# Fitting a two-helix minibinder to ribosomal protein uL1

Our starting design is a 72-residue minibinder whose two helices lie across a proline-rich face of large ribosomal subunit protein uL1 from Archaeoglobus fulgidus.

Target sequence: MIVDKDKLVKSIEEAIKNGKKRRFVETVEMAVNLRNVDMKKPENRIDTVVNLPHGLGKPRKIGVFAKGDTALKAKEAGADVVITPEEIDELAKDKRRAKKLANSIDFFIAEAPLMPEIGRKLGPVLGPRGKIPQPIPPLADPKPFIDRLRNSVKIRTRDKTTFHAPIGSENMDVEKIAENAMEILKVVENKYENPTQVVKSVYVKKTMGPAVRVV

Starting binder: WWSDDEYREFRRFVDRMDDAWEEYARRIADGDDDDENDALWDRLYETVFKPFLEFLERVERKHRRRRRRRRR

Predicted starting complex, target first:
Amino acid sequence: MIVDKDKLVKSIEEAIKNGKKRRFVETVEMAVNLRNVDMKKPENRIDTVVNLPHGLGKPRKIGVFAKGDTALKAKEAGADVVITPEEIDELAKDKRRAKKLANSIDFFIAEAPLMPEIGRKLGPVLGPRGKIPQPIPPLADPKPFIDRLRNSVKIRTRDKTTFHAPIGSENMDVEKIAENAMEILKVVENKYENPTQVVKSVYVKKTMGPAVRVV
Amino acid sequence: WWSDDEYREFRRFVDRMDDAWEEYARRIADGDDDDENDALWDRLYETVFKPFLEFLERVERKHRRRRRRRRR
Repeated sequence: MIVDKDKLVKSIEEAIKNGKKRRFVETVEMAVNLRNVDMKKPENRIDTVVNLPHGLGKPRKIGVFAKGDTALKAKEAGADVVITPEEIDELAKDKRRAKKLANSIDFFIAEAPLMPEIGRKLGPVLGPRGKIPQPIPPLADPKPFIDRLRNSVKIRTRDKTTFHAPIGSENMDVEKIAENAMEILKVVENKYENPTQVVKSVYVKKTMGPAVRVV
Repeated sequence: WWSDDEYREFRRFVDRMDDAWEEYARRIADGDDDDENDALWDRLYETVFKPFLEFLERVERKHRRRRRRRRR
């Protein structure tokens, strides 16, 4: 176990208390530094979506690539944007519009048969931004996938031994923020055989506040 | 109604497609020319995406046979 929940609660309370009070609600973030891991090997990298049990205090925006019945169901499920194959063609011809869309949407999902077309036509826009759509099976109801992603964050190391992610908002119950953080740390615990030897440090902070070391 | 084995295989294809997209995006970001980028996509399509689409067709065909046997 990398850290217990009580330690996280104390550290998050301190991080919130140490920051200046502002007119807006700040995000609480966690940074995790790793050691003794060769990130030149792709199998050692972390690149995954973590569903936070309590969300961030603000739902993520979800885009859906779909046609027909699935597109209708996605709209009824409250997807922030639904993109048809015809619109994929239009976005491919207008890179400025495609980049604006990609930046405005946190997660995409797509009907699985559309993935090759999306890759060829929008891959250059979506890939570098980390917005690769999650494929869903044909005939699957998109609603559960949309609902799950609304409270999710992506954690990604690439070739570095560090990642950071939002874990909540300063106005959330600190225990809920800590439970979100624990869910992210489980990814490290499940990925590496000796997580206490691999984790160098864990910090929490408000976006504009000083960091508090948890481990 | 996909079986556990069908969903498990679908998940493996998803992982392979994620890797393929990441490789493609990395190459495009490095500024390689359009012909080389198109060739890379064609190779990824043949080795990753085409087998995925064939898998989807097999699963769809299997479930259509079950529907036809119940139609009467």

The binder's first helix sets Phe10 and Trp21 against a nonpolar stretch of the target that includes Ile132 and Pro135. Its second helix covers target Ala112, Pro113 and Pro116, while binder Asp38 and Asp42 form salt bridges with target Arg120.

All structures and outcomes here are computed, not measured. Each step makes substitutions in the binder's parent sequence, the best one so far.

## Around the target's Ala112

Problem: Is the variant with Phe10 to Leu, Glu22 to Thr and Leu56 to Lys an improvement?

Solution: No, it is a predicted step backward, with no reliable placement on the target. In the parent, Phe10 and Leu56 share target Ala112 and its neighboring prolines, and Glu22 pairs with target Arg156. Shrinking a ring, losing that pair or adding charge to a nonpolar patch could each be responsible.

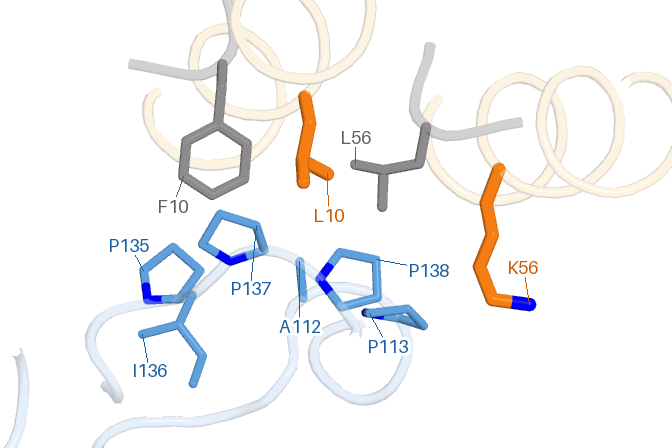
Phe10 to Leu and Leu56 to Lys near Ala112, Pro113 and Pro135, with old side chains gray, new ones orange and target residues blue. Dashes in these pictures mark polar contacts in a single prediction; the description keeps to bonds found in a majority of the models.

Problem: Do Phe10 to Trp, Met17 to Val and Leu56 to Phe make a weaker binder?

Solution: Yes, weaker in the prediction, and its position is uncertain. Met17 only grazes the target, whereas Phe10 and Leu56 already rest against it, so larger rings there may crowd the fit.

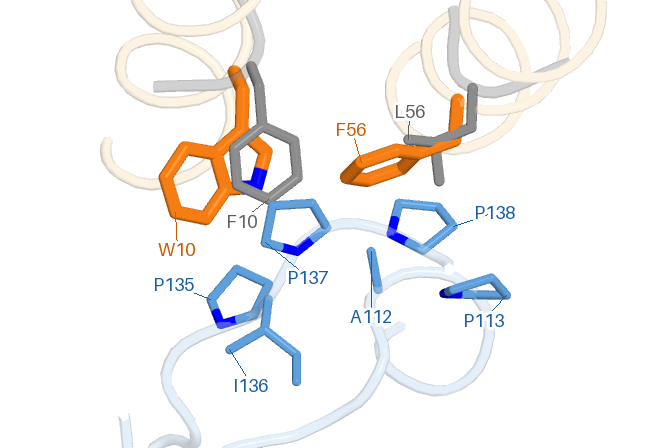
Phe10 to Trp and Leu56 to Phe beside target Ala112, Pro135 and Pro138.

## Along Pro116 and Arg120

Problem: Would Trp41 to Phe hurt how the binder sticks?

Solution: No, it is predicted to help, and Phe41 joins the parent sequence. Both rings touch target Pro116, Gly119 and Arg120, and binder Trp21 loses its contact with target Leu126. The smaller ring may settle more easily, though the contacts don't explain the gain.

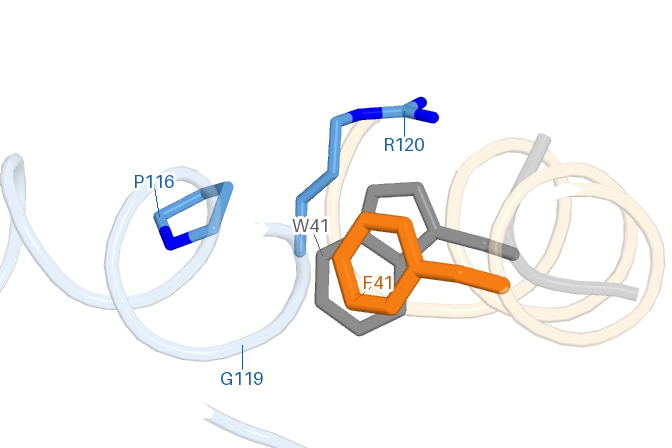
Trp41 to Phe against target Pro116, Gly119 and Arg120.

Problem: Is the interaction reinforced by Met17 to Tyr, Asp38 to Arg and Phe41 to Leu?

Solution: No, it is predicted to be badly undermined, with no clear binding arrangement. Arg38 would bring a positive charge near target Arg120, Leu41 removes the ring beside it, and Tyr17 adds bulk by target Met115. Their effects can't be separated.

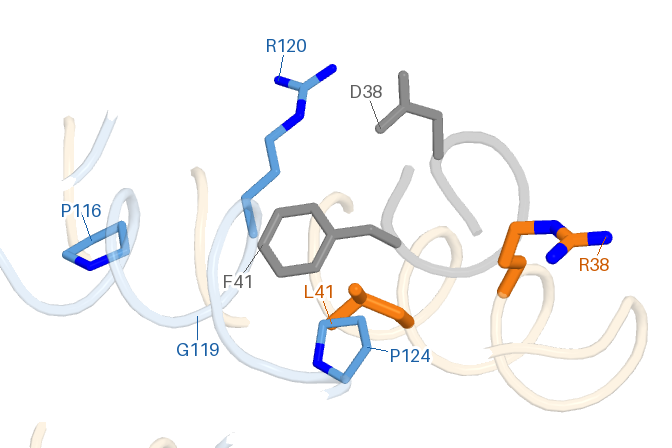
Phe41 to Leu and Asp38 to Arg near target Pro116 and Arg120.

Problem: Is the effect of Gly31 to Glu and Phe49 to Glu on affinity positive, negative or null?

Solution: Negative, as modelled, and the variant can't be placed with confidence. Gly31 sits in a loop without lasting target contact. Phe49 covers target Met115 and Pro116, a nonpolar surface that probably suits a carboxylate poorly.

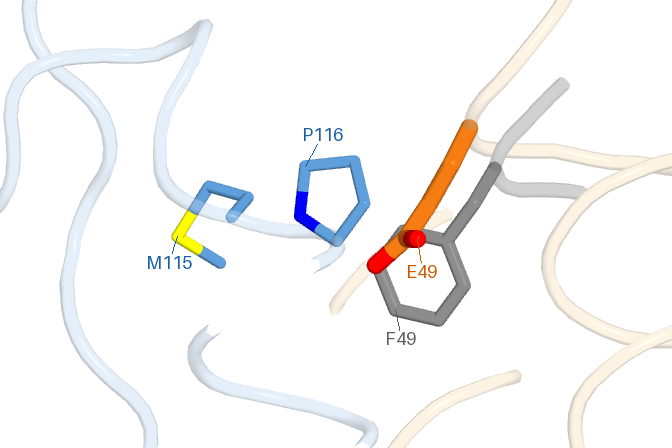
Phe49 to Glu beside target Met115 and Pro116.

## The Arg156 edge and the nonpolar center

Problem: Do Trp2 to Leu and Glu22 to Trp improve on the parent sequence?

Solution: No, predicted binding slips. Leu2 keeps target Pro137 but loses Pro138. Trp22 reaches target Gly130 and Ile132, but gives up the salt bridges that Glu22 makes in this parent with Arg156 and Arg158. The added surface apparently doesn't repay these losses.

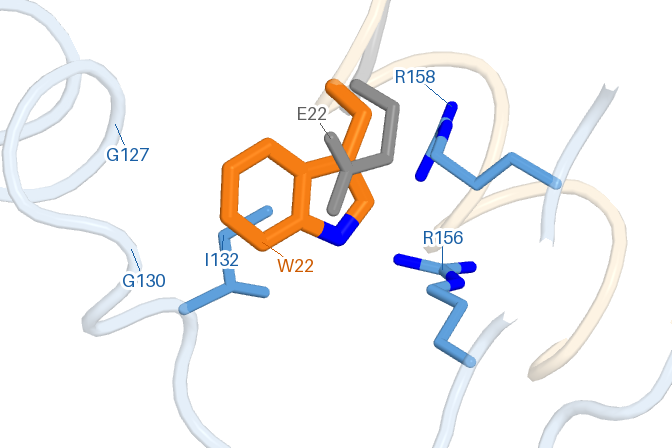
Glu22 to Trp among target Gly130, Ile132, Arg156 and Arg158.

Problem: Do Phe10 to Val, Glu22 to Leu and Leu53 to Ala weaken binding?

Solution: Yes, greatly, according to the prediction, which yields no dependable complex. Val10 and Ala53 offer less surface to target Pro135 and Pro116 respectively, and Leu22 cannot form salt bridges. All three may contribute.

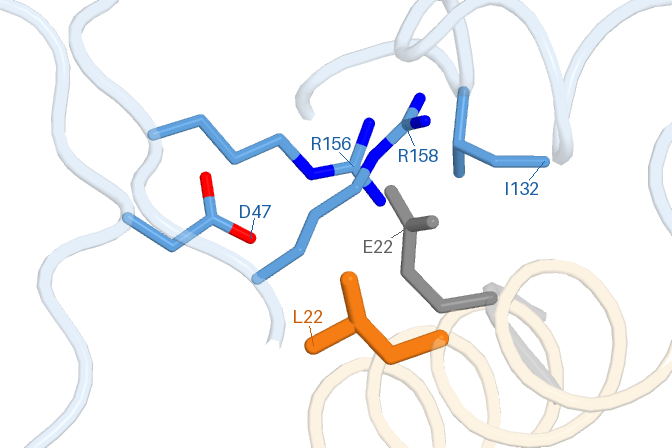
Glu22 to Leu near target Ile132, Arg156 and Arg158.

Problem: Would Phe41 to Ala, Phe49 to Met and Phe52 to Tyr hurt binding?

Solution: Yes, they are predicted to hurt a lot, leaving the binder's position unresolved. These three rings line the target from Ala112 to Arg120, and removing two plausibly strips away much of the second helix's grip.

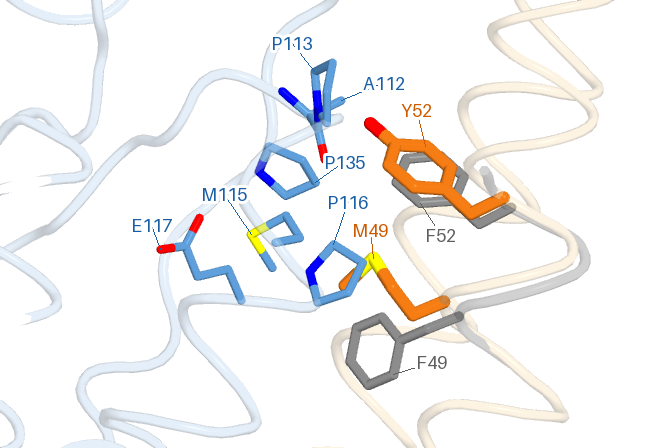
Phe49 to Met and Phe52 to Tyr, laid onto the parent's pose near target Ala112, Met115 and Pro116.

Problem: Do Asp32 to Glu and Phe52 to Tyr reinforce the interaction?

Solution: No, they are expected to undermine it. Loop position 32 has no steady target contact either way. Tyr52 keeps target Ala112, hydrogen-bonds to its backbone and also touches Pro116. The contacts don't explain the decline, though burying a hydroxyl can cost more than one hydrogen bond returns.

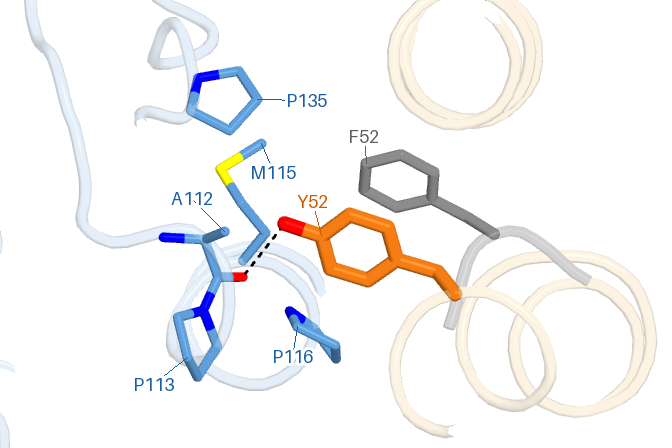
Phe52 to Tyr beside target Ala112 and Pro116.

## The binder's tail and second helix

Problem: What effect does Arg72 to Gln have on affinity?

Solution: Essentially none is predicted, so the parent stays. Neither side chain engages the target consistently from the tip of the tail.

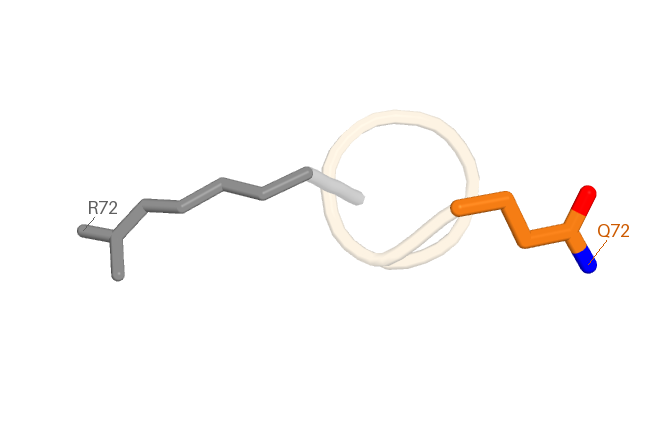
Arg72 to Gln, with the old binder laid onto the new pose and no target residue close enough to draw.

Problem: Is Leu56 to Glu an improvement?

Solution: No, it is a large predicted step backward, and no convincing pose emerges. This lone substitution isolates Leu56, which nestles against target Ala112, Pro113 and Pro138. Their side chains offer a charge no partner, so the site probably needs a nonpolar residue.

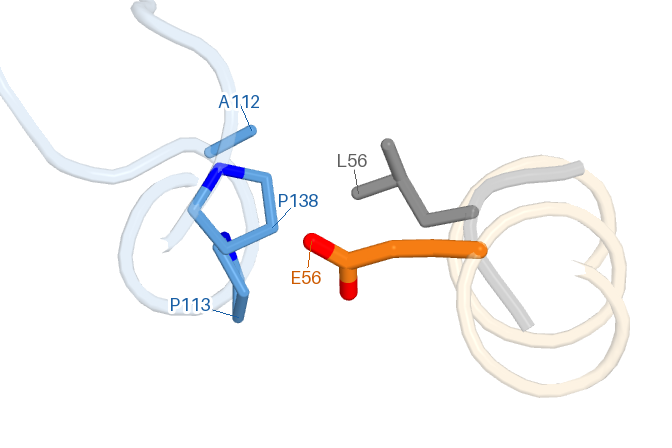
Leu56 to Glu beside target Ala112, Pro113 and Pro138.

Problem: Do Glu22 to Lys, Phe49 to Tyr and Leu56 to Phe make a weaker binder?

Solution: Yes, much weaker as computed, with the placement in doubt. Lys22 would face target Arg156 and Arg158 with a like charge, Tyr49 adds a hydroxyl near Pro116, and Phe56 may again be too bulky.

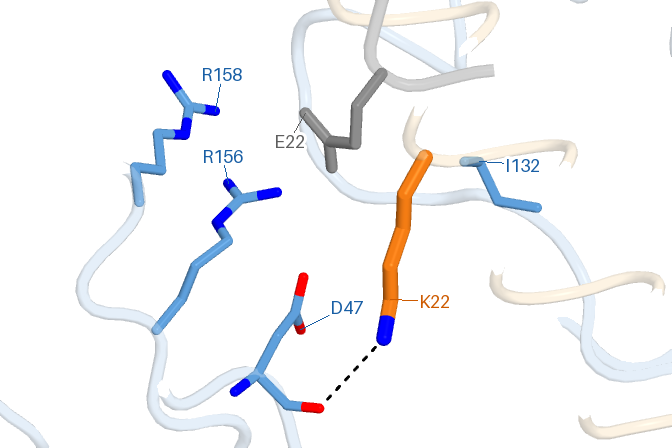
Glu22 to Lys near target Arg156 and Arg158.

## Around Gly119 and Ile132

Problem: Would Trp21 to Ile and Glu60 to Lys hurt binding?

Solution: No, they are predicted to help greatly, and both carry forward. Ile21 keeps target Gly119, Gly123 and Ile132 while shedding Met115, Ile118 and Pro133. Binder Tyr24 gains target Arg120, and binder Ala25 loses Gly127. A smaller side chain may let the helix sit better over the glycines. Position 60 makes no steady contact, but its charge reversal could still contribute.

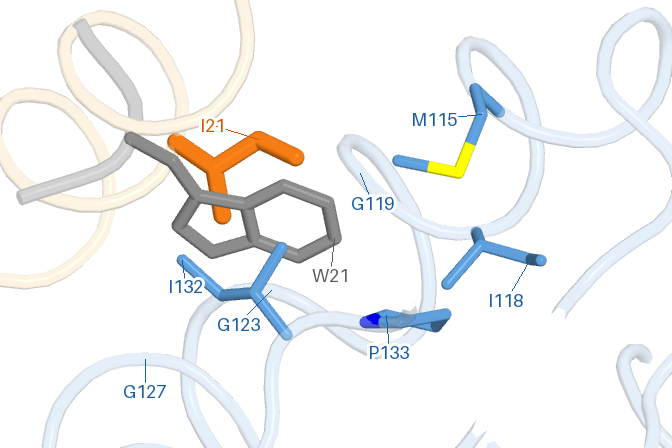
Trp21 to Ile near target Gly119, Gly123 and Ile132.

Problem: Is the interaction reinforced by Phe41 to Trp and Phe49 to Lys?

Solution: No, the prediction is far poorer and the pose unreliable. Trp41 restores the less favored ring by target Gly119 and Arg120, while Lys49, like Glu49 earlier, puts a charge where Phe covers Met115 and Pro116.

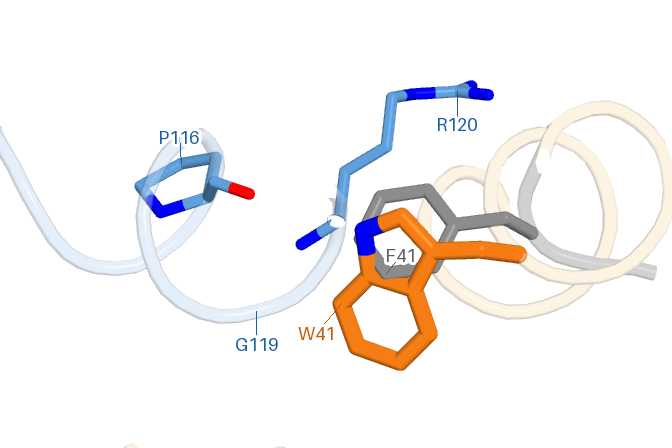
Phe41 to Trp, laid onto the parent's pose near target Pro116, Gly119 and Arg120.

Problem: How do Trp1 to Gly, Met17 to Val and Asp18 to Met affect affinity?

Solution: Positively, in the prediction, and all three are kept. Position 1 still has no steady contact, and Val17 touches target Met115 as Met17 did. Asp18 only brushed target Ile132, whereas Met18 lies along Ile132, Pro133 and Pro135. That nonpolar match is a plausible source of the gain, though it isn't tested alone. Nearby contacts also shift, with binder Tyr24 picking up target Gly119 as Phe41 leaves it.

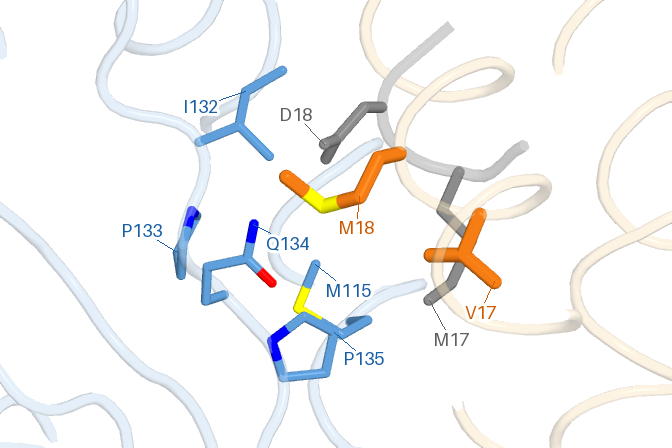
Asp18 to Met and Met17 to Val beside target Met115, Ile132, Pro133 and Pro135.

## What uL1 wants from a binder

The best design carries Gly1, Val17, Met18, Ile21, Phe41 and Lys60. It has a confidently modelled interface and is predicted to bind far better than the start.

Final binder: GWSDDEYREFRRFVDRVMDAIEEYARRIADGDDDDENDALFDRLYETVFKPFLEFLERVKRKHRRRRRRRRR

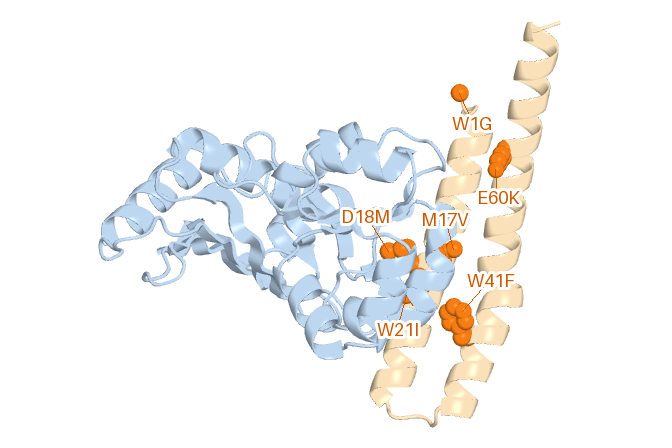
The final complex, with the target pale blue, the binder pale orange and side chains that differ from the start as orange spheres.

The predictions favor nonpolar side chains of the right size over the target's prolines and glycines. On the binder's first helix, that means Phe10 and Met18 around target Pro135, and a compact Ile21 by Gly119 and Ile132. On the second, it means Phe41, Phe49, Phe52, Leu53 and Leu56 along the stretch from Ala112 to Arg120, with acidic Asp38 and Asp42 pairing with Arg120. Every variant replacing Glu22 fares worse, although its salt bridges are absent from the final model.

The predictions argue against charge at binder position 56, and probably at 49, and against assuming that a bigger ring or an extra hydrogen bond will help. Only positions 41, 56 and 72 are tested alone, so the other preferences remain tentative.